The target is an XdhC/CoxF family maturation factor for xanthine and CO dehydrogenases from Paracoccaceae, or possibly one domain of it.

Target sequence: MVVFGEGPEADGFAMLAAAAGYPVARPDRARPEEIDPRSAVVLFFHDHERELDILTAALDSDAFWIGAQGSRTAHARRCEGLQDRGVAKPAIDRVRGPIGLIPGTRDPRVLSISVLAEIIEAAR

Starting binder, a 77-residue minibinder: GAERELRRLKRELKRLARKIRRLLREFENDPDRYSPEVFAERTRGTRALLAAARAEAALVDEQLARVRAERRRRGGQ

The site is a largely hydrophobic helical surface that includes the target's L16, A20, V110, I113, L116, A117 and I120, bordered by loop residues L101 and I102 and by charged residues such as R109, E121 and R124. Two binder helices lie against it. All structures and outcomes here come from a structural model and remain unverified by experiment. Each mutant is compared with the parent, the best design up to that point.

What happens when the binder takes I20R and A52G? The mutant underperforms badly in silico, and the model cannot place it reliably. In the parent, I20 on helix 1 rests against the target's A117, while A52 on helix 2 grazes the target's L16 and I113. Arginine may bury a charge and glycine may loosen the helix, but their effects cannot be separated.

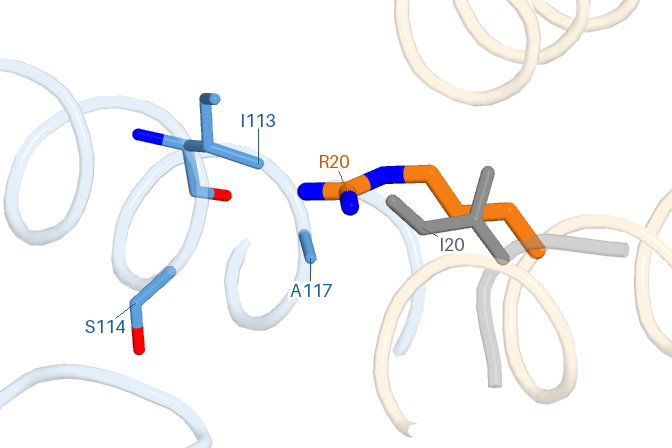
I20R overlaid on the parent's pose near I113, S114 and A117, with the old side chain gray, the new one orange and target residues blue. These views use one predicted model apiece and draw its polar contacts as dashes; the text follows the consensus of the predictions, so the two can differ.

What does E12Q do? It is predicted to strengthen binding and becomes the parent. On helix 1, E12 lay against the target's I102; Q12 lightly brushes the loop from I102 to T105, as well as V110. A neutral amide may suit this uncharged patch better than a carboxylate. Elsewhere, the binder's loop residue R33 gains a hydrogen bond to the backbone of the target's R124.

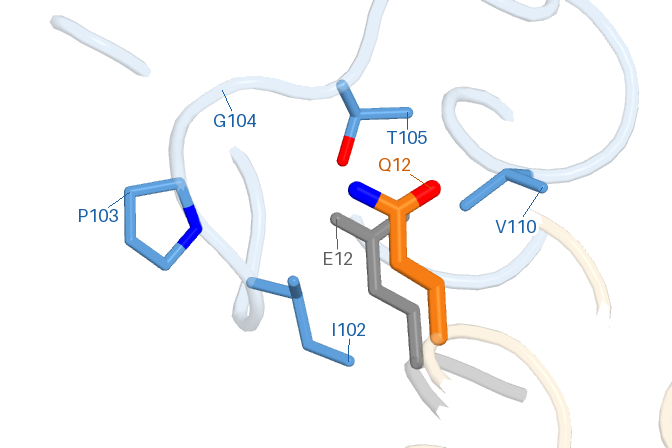
E12Q beside the target's I102, P103, G104, T105 and V110.

How do L16K, L23H and A52W fare together? By the model, this mutant is far less likely to bind, and no dependable complex emerges. On helix 1, the binder's L16 had nestled against the target's I102, I113 and S114, and L23 against E121. Burying lysine could be costly, as could fitting tryptophan into alanine's space near the target's I113, though neither is tested alone.

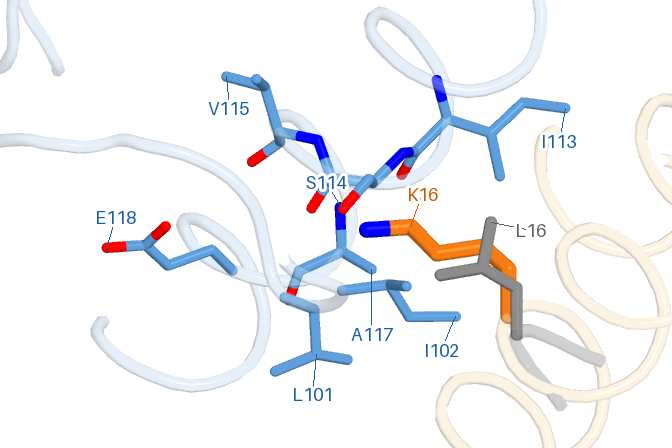
L16K overlaid on the parent's pose, with target residues including I102, I113 and S114.

What about L49F? It is predicted to weaken binding greatly. From helix 2, leucine reaches the target's L16, I113, L116 and A117. Phenylalanine keeps L116 but otherwise shifts to A20, Y22 and I120, while the binder's A52 settles against I113. Both side chains are hydrophobic, so shape is the likely problem.

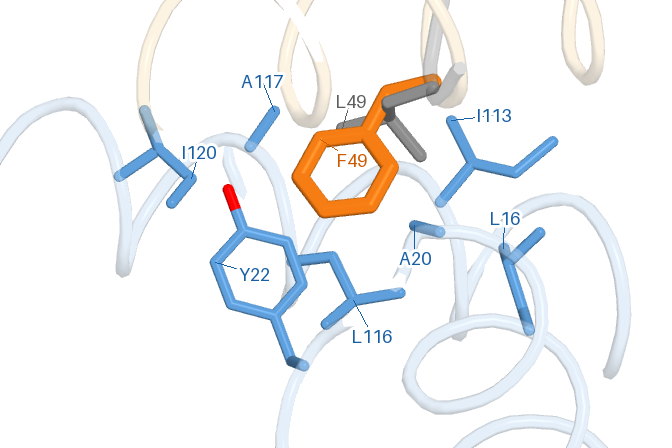
L49F among the target's L16, A20, Y22, I113, L116, A117 and I120.

Does E62A make a difference? The mutant performs about as well as the parent in silico and is not kept. Neither side chain at this helix 2 position makes lasting contact with the target.

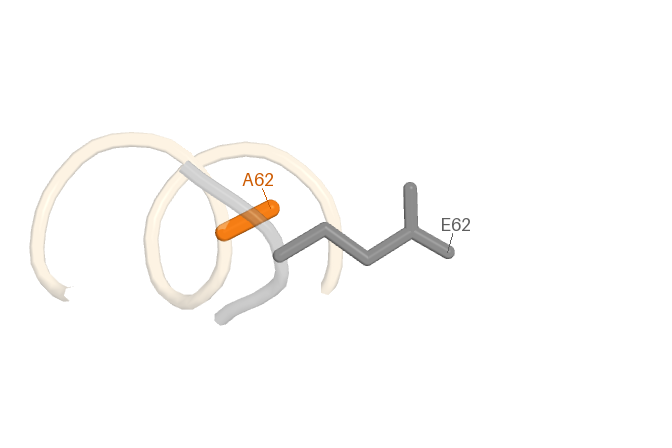
E62A, with no target residue near enough to draw.

What follows from pairing R33V with E56S? Predicted binding weakens sharply. Valine loses R33's hydrogen bond to the target's R124 backbone. On helix 2, E56 had lain along the target's R109 and formed a salt bridge with it, whereas the short serine only skims R109 and I113. Either loss could contribute.

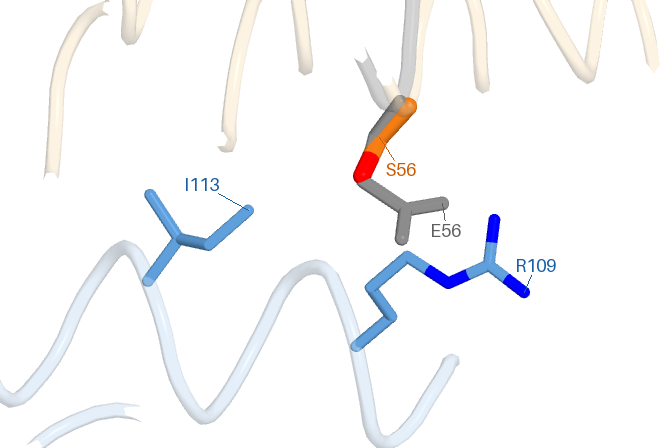
E56S near the target's R109 and I113.

Where do T46Y, A48M and A53Y lead? The mutant falls far below the parent in silico, with no trustworthy placement. These small helix 2 residues had all faced the target: T46 lightly at Y22 and I120, A48 at A20, and A53 at I113. Enlarging them together probably crowds the interface.

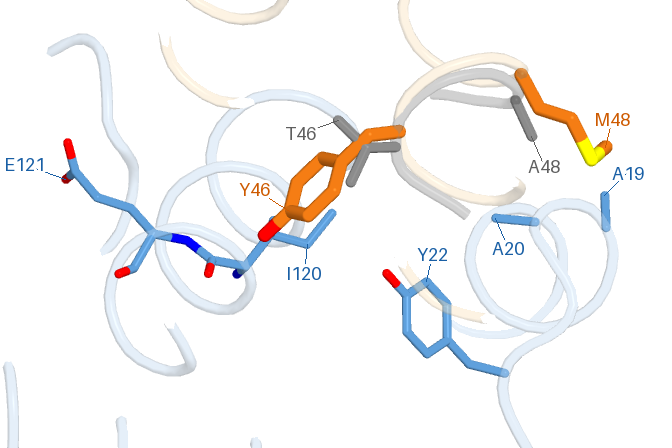
A48M and T46Y overlaid on the parent's pose near the target's A19, A20, Y22, I120 and E121.

How does the model respond to L16R, E26K and A48M? It finds binding much less likely and settles on no clear arrangement. Arginine brings charge to the binder's contact with the target's I102 and I113. Lysine replaces E26's salt bridge partner role on helix 1 with a charge that could repel the target's R124, and methionine adds bulk against the target's A20. Any of these could do harm.

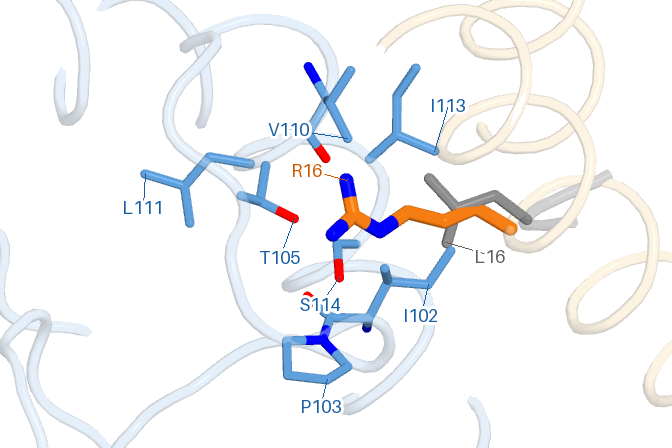
L16R overlaid on the parent's pose, with target residues including I102, V110, I113 and S114.

What comes of L9Q, K19R and R66A? This mutant outperforms the parent in silico, and all three substitutions carry forward. On helix 1, Q9 keeps leucine's contacts with the target's D107 and V110. R19 lies against the target's L101, as lysine did, and adds a salt bridge to E121. Position 66 on helix 2 has no lasting target contact either way. The salt bridge is a plausible but unisolated source of the gain, which comes even though the binder's E56 now sits near the like-charged D107 of the target.

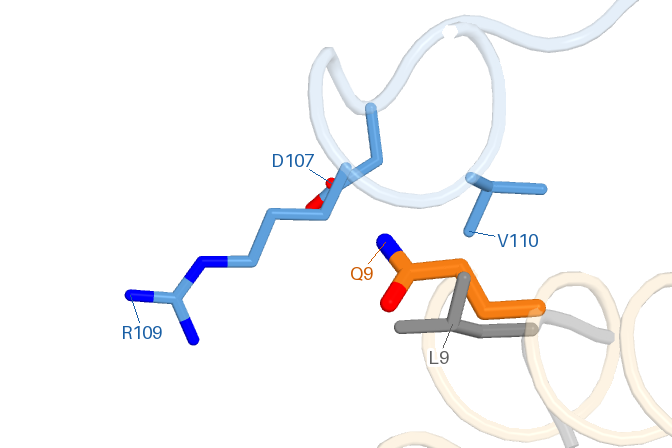
L9Q beside the target's D107, R109 and V110.

What is the effect of R33A with A53S? The model predicts weaker binding. Alanine gives up the hydrogen bond to the target's R124 backbone, while S53 presses more closely on the target's I113 than A53 did. The lost bond or a hydroxyl against a hydrophobic side chain could explain the decline.

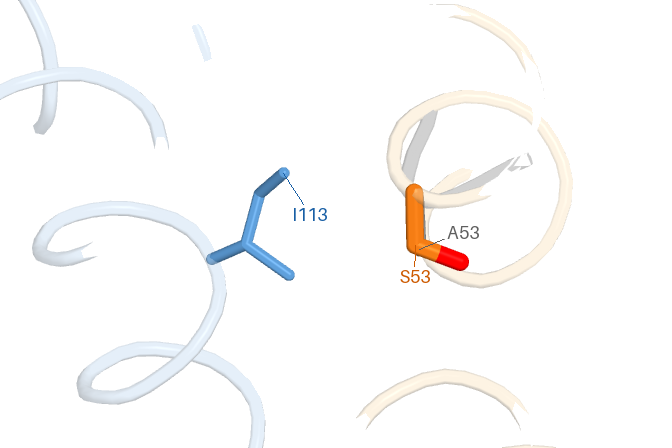
A53S next to the target's I113.

And A53L by itself? It underperforms by a wide margin in silico. Leucine makes fuller contact with the target's I113, and the binder's L23 and E56 gain contacts with I120 and I113, respectively. However, the binder's L13 leaves V110, L49 leaves the target's L16, and R33 loses its hydrogen bond. The extra bulk appears to shift the binder out of its fit.

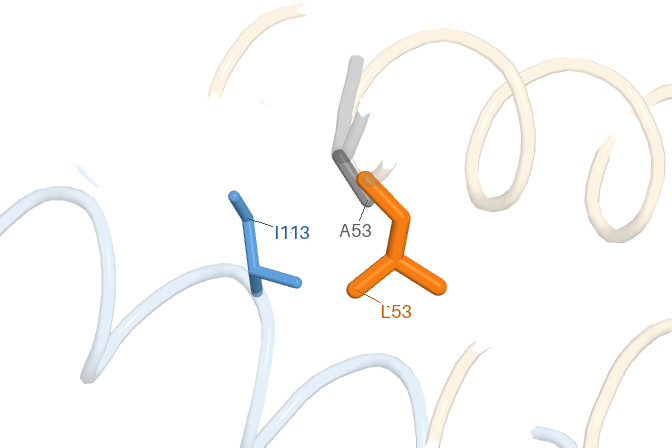
A53L next to the target's I113.

How does A53R compare? The mutant is far less likely to bind, by the model, which finds no convincing way to seat it. A long, charged side chain replaces a methyl group that just reached the target's I113. Together with A53L, this suggests there is little room here.

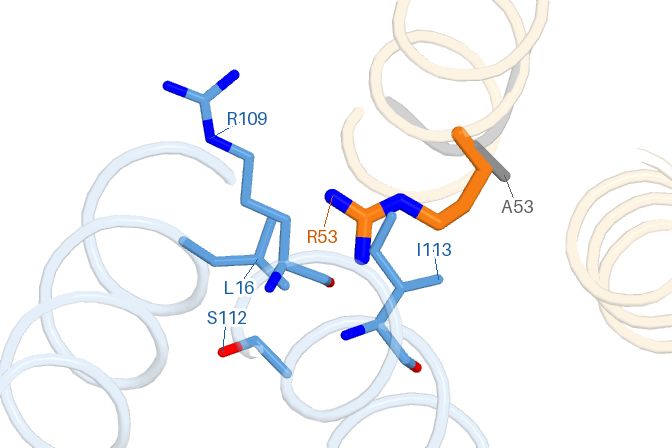
A53R overlaid on the parent's pose near the target's L16, R109, S112 and I113.

What do Q9L, R15K and G45S do together? They are predicted to weaken binding. On helix 1, the restored L9 still meets the target's D107 and V110, and K15 meets I102 as arginine did. On helix 2, G45 had only grazed the target's A20 and Y22, while S45 rests on Y22. The binder's A53 closes on I113, and its E56 is no longer close to D107. These contacts do not explain the decline.

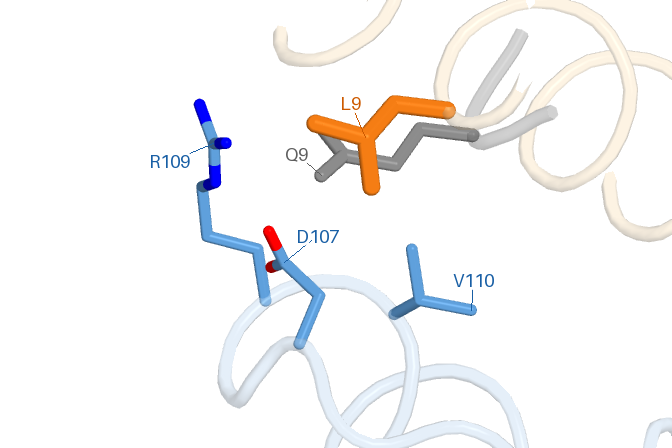
Q9L beside the target's D107, R109 and V110.

Does Q12T change anything? Predicted binding is essentially unchanged, so Q12 stays. In this parent, glutamine hydrogen-bonds to the backbone of the target's G104; threonine instead leans on I102 and V110. One interaction may compensate for the other.

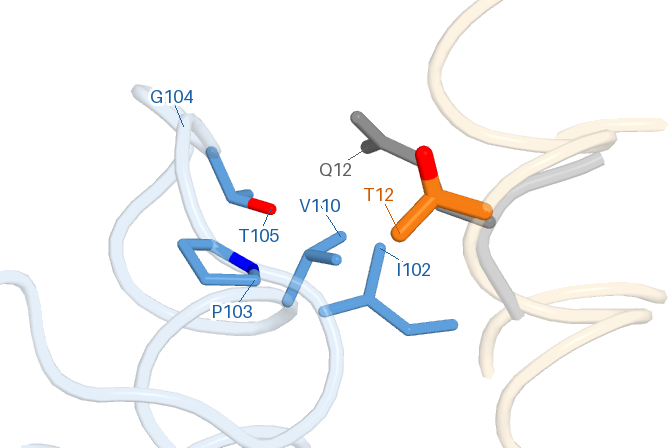
Q12T beside the target's I102, P103, G104, T105 and V110.

What does L16R do alone? It greatly underperforms in silico, leaving the binder without a reliable position on the target. Replacing the leucine that sits against the target's I102, I113 and S114 is thus enough to disrupt the modelled complex. This largely hydrophobic pocket probably cannot accommodate a long, charged side chain, which also fits the mutant carrying L16K.

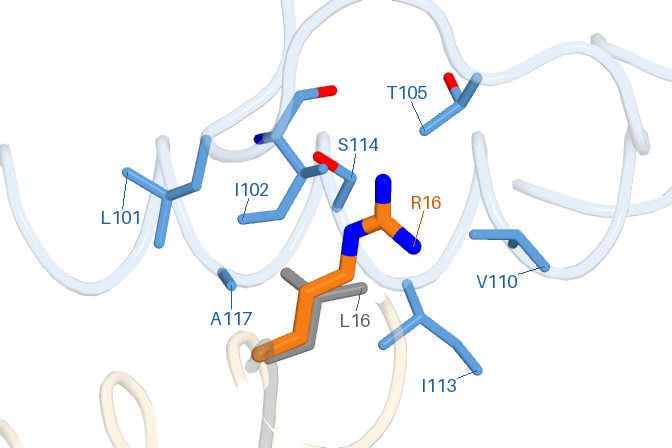
L16R overlaid on the parent's pose, with target residues including L101, I102, I113 and S114.

What happens when G45S is combined with E56Q? The pair is predicted to strengthen binding, and both are kept. Where glycine made only glancing contact, S45 hydrogen-bonds to the backbone of the target's A20 and rests on Y22. Q56 still lies along the target's R109, giving up the salt bridge but also the likely repulsion from D107. Either substitution may help, although G45S also appeared in a mutant that underperformed.

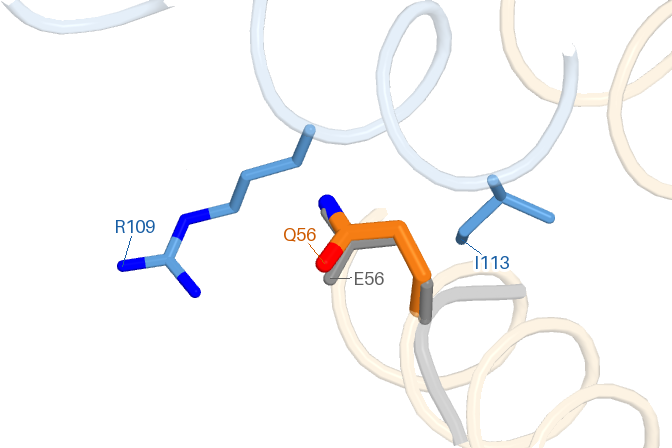
E56Q near the target's R109 and I113.

This last mutant is the best design overall. It carries L9Q, E12Q, K19R, G45S, E56Q and R66A, far outperforms the starting binder in silico, and has a confidently modelled interface.

Final sequence: GAERELRRQKRQLKRLARRIRRLLREFENDPDRYSPEVFAERTRSTRALLAAARAQAALVDEQLAAVRAERRRRGGQ

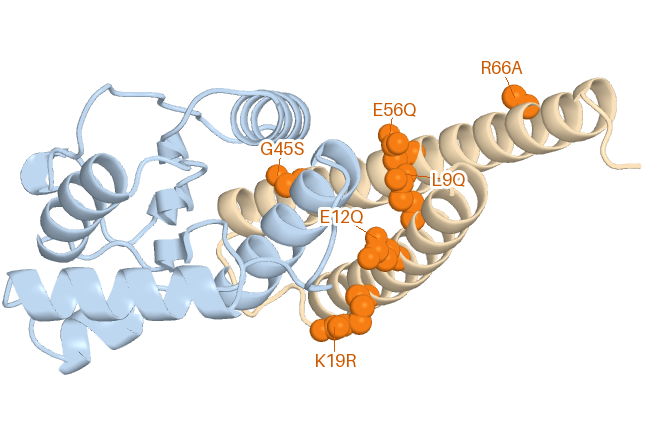
The final complex, with the target pale blue, the binder pale orange and side chains that differ from the start as orange spheres.

The predictions favor a closely fitted hydrophobic center. The binder's L16 covers the target's L101, I102, I113 and S114, and its L49 covers the target's L16, I113, L116 and A117; leucine is preferred to the tested alternatives at both. The binder's L13, I20 and F27 extend this surface, and position 53 does best as alanine. Small residues at 46, 48 and 52 are a cautious choice, since they were changed only in combination.

Around the edge, the model favors polar side chains, with support mostly from combined substitutions: glutamine at binder positions 9 and 56, glutamine or threonine at 12, R19 and E26 facing the target's E121 and R124, and R33 and S45 reaching the target's backbone. The predictions argue against positive charge at binder position 16, an aromatic ring at 49 and bulk at 53.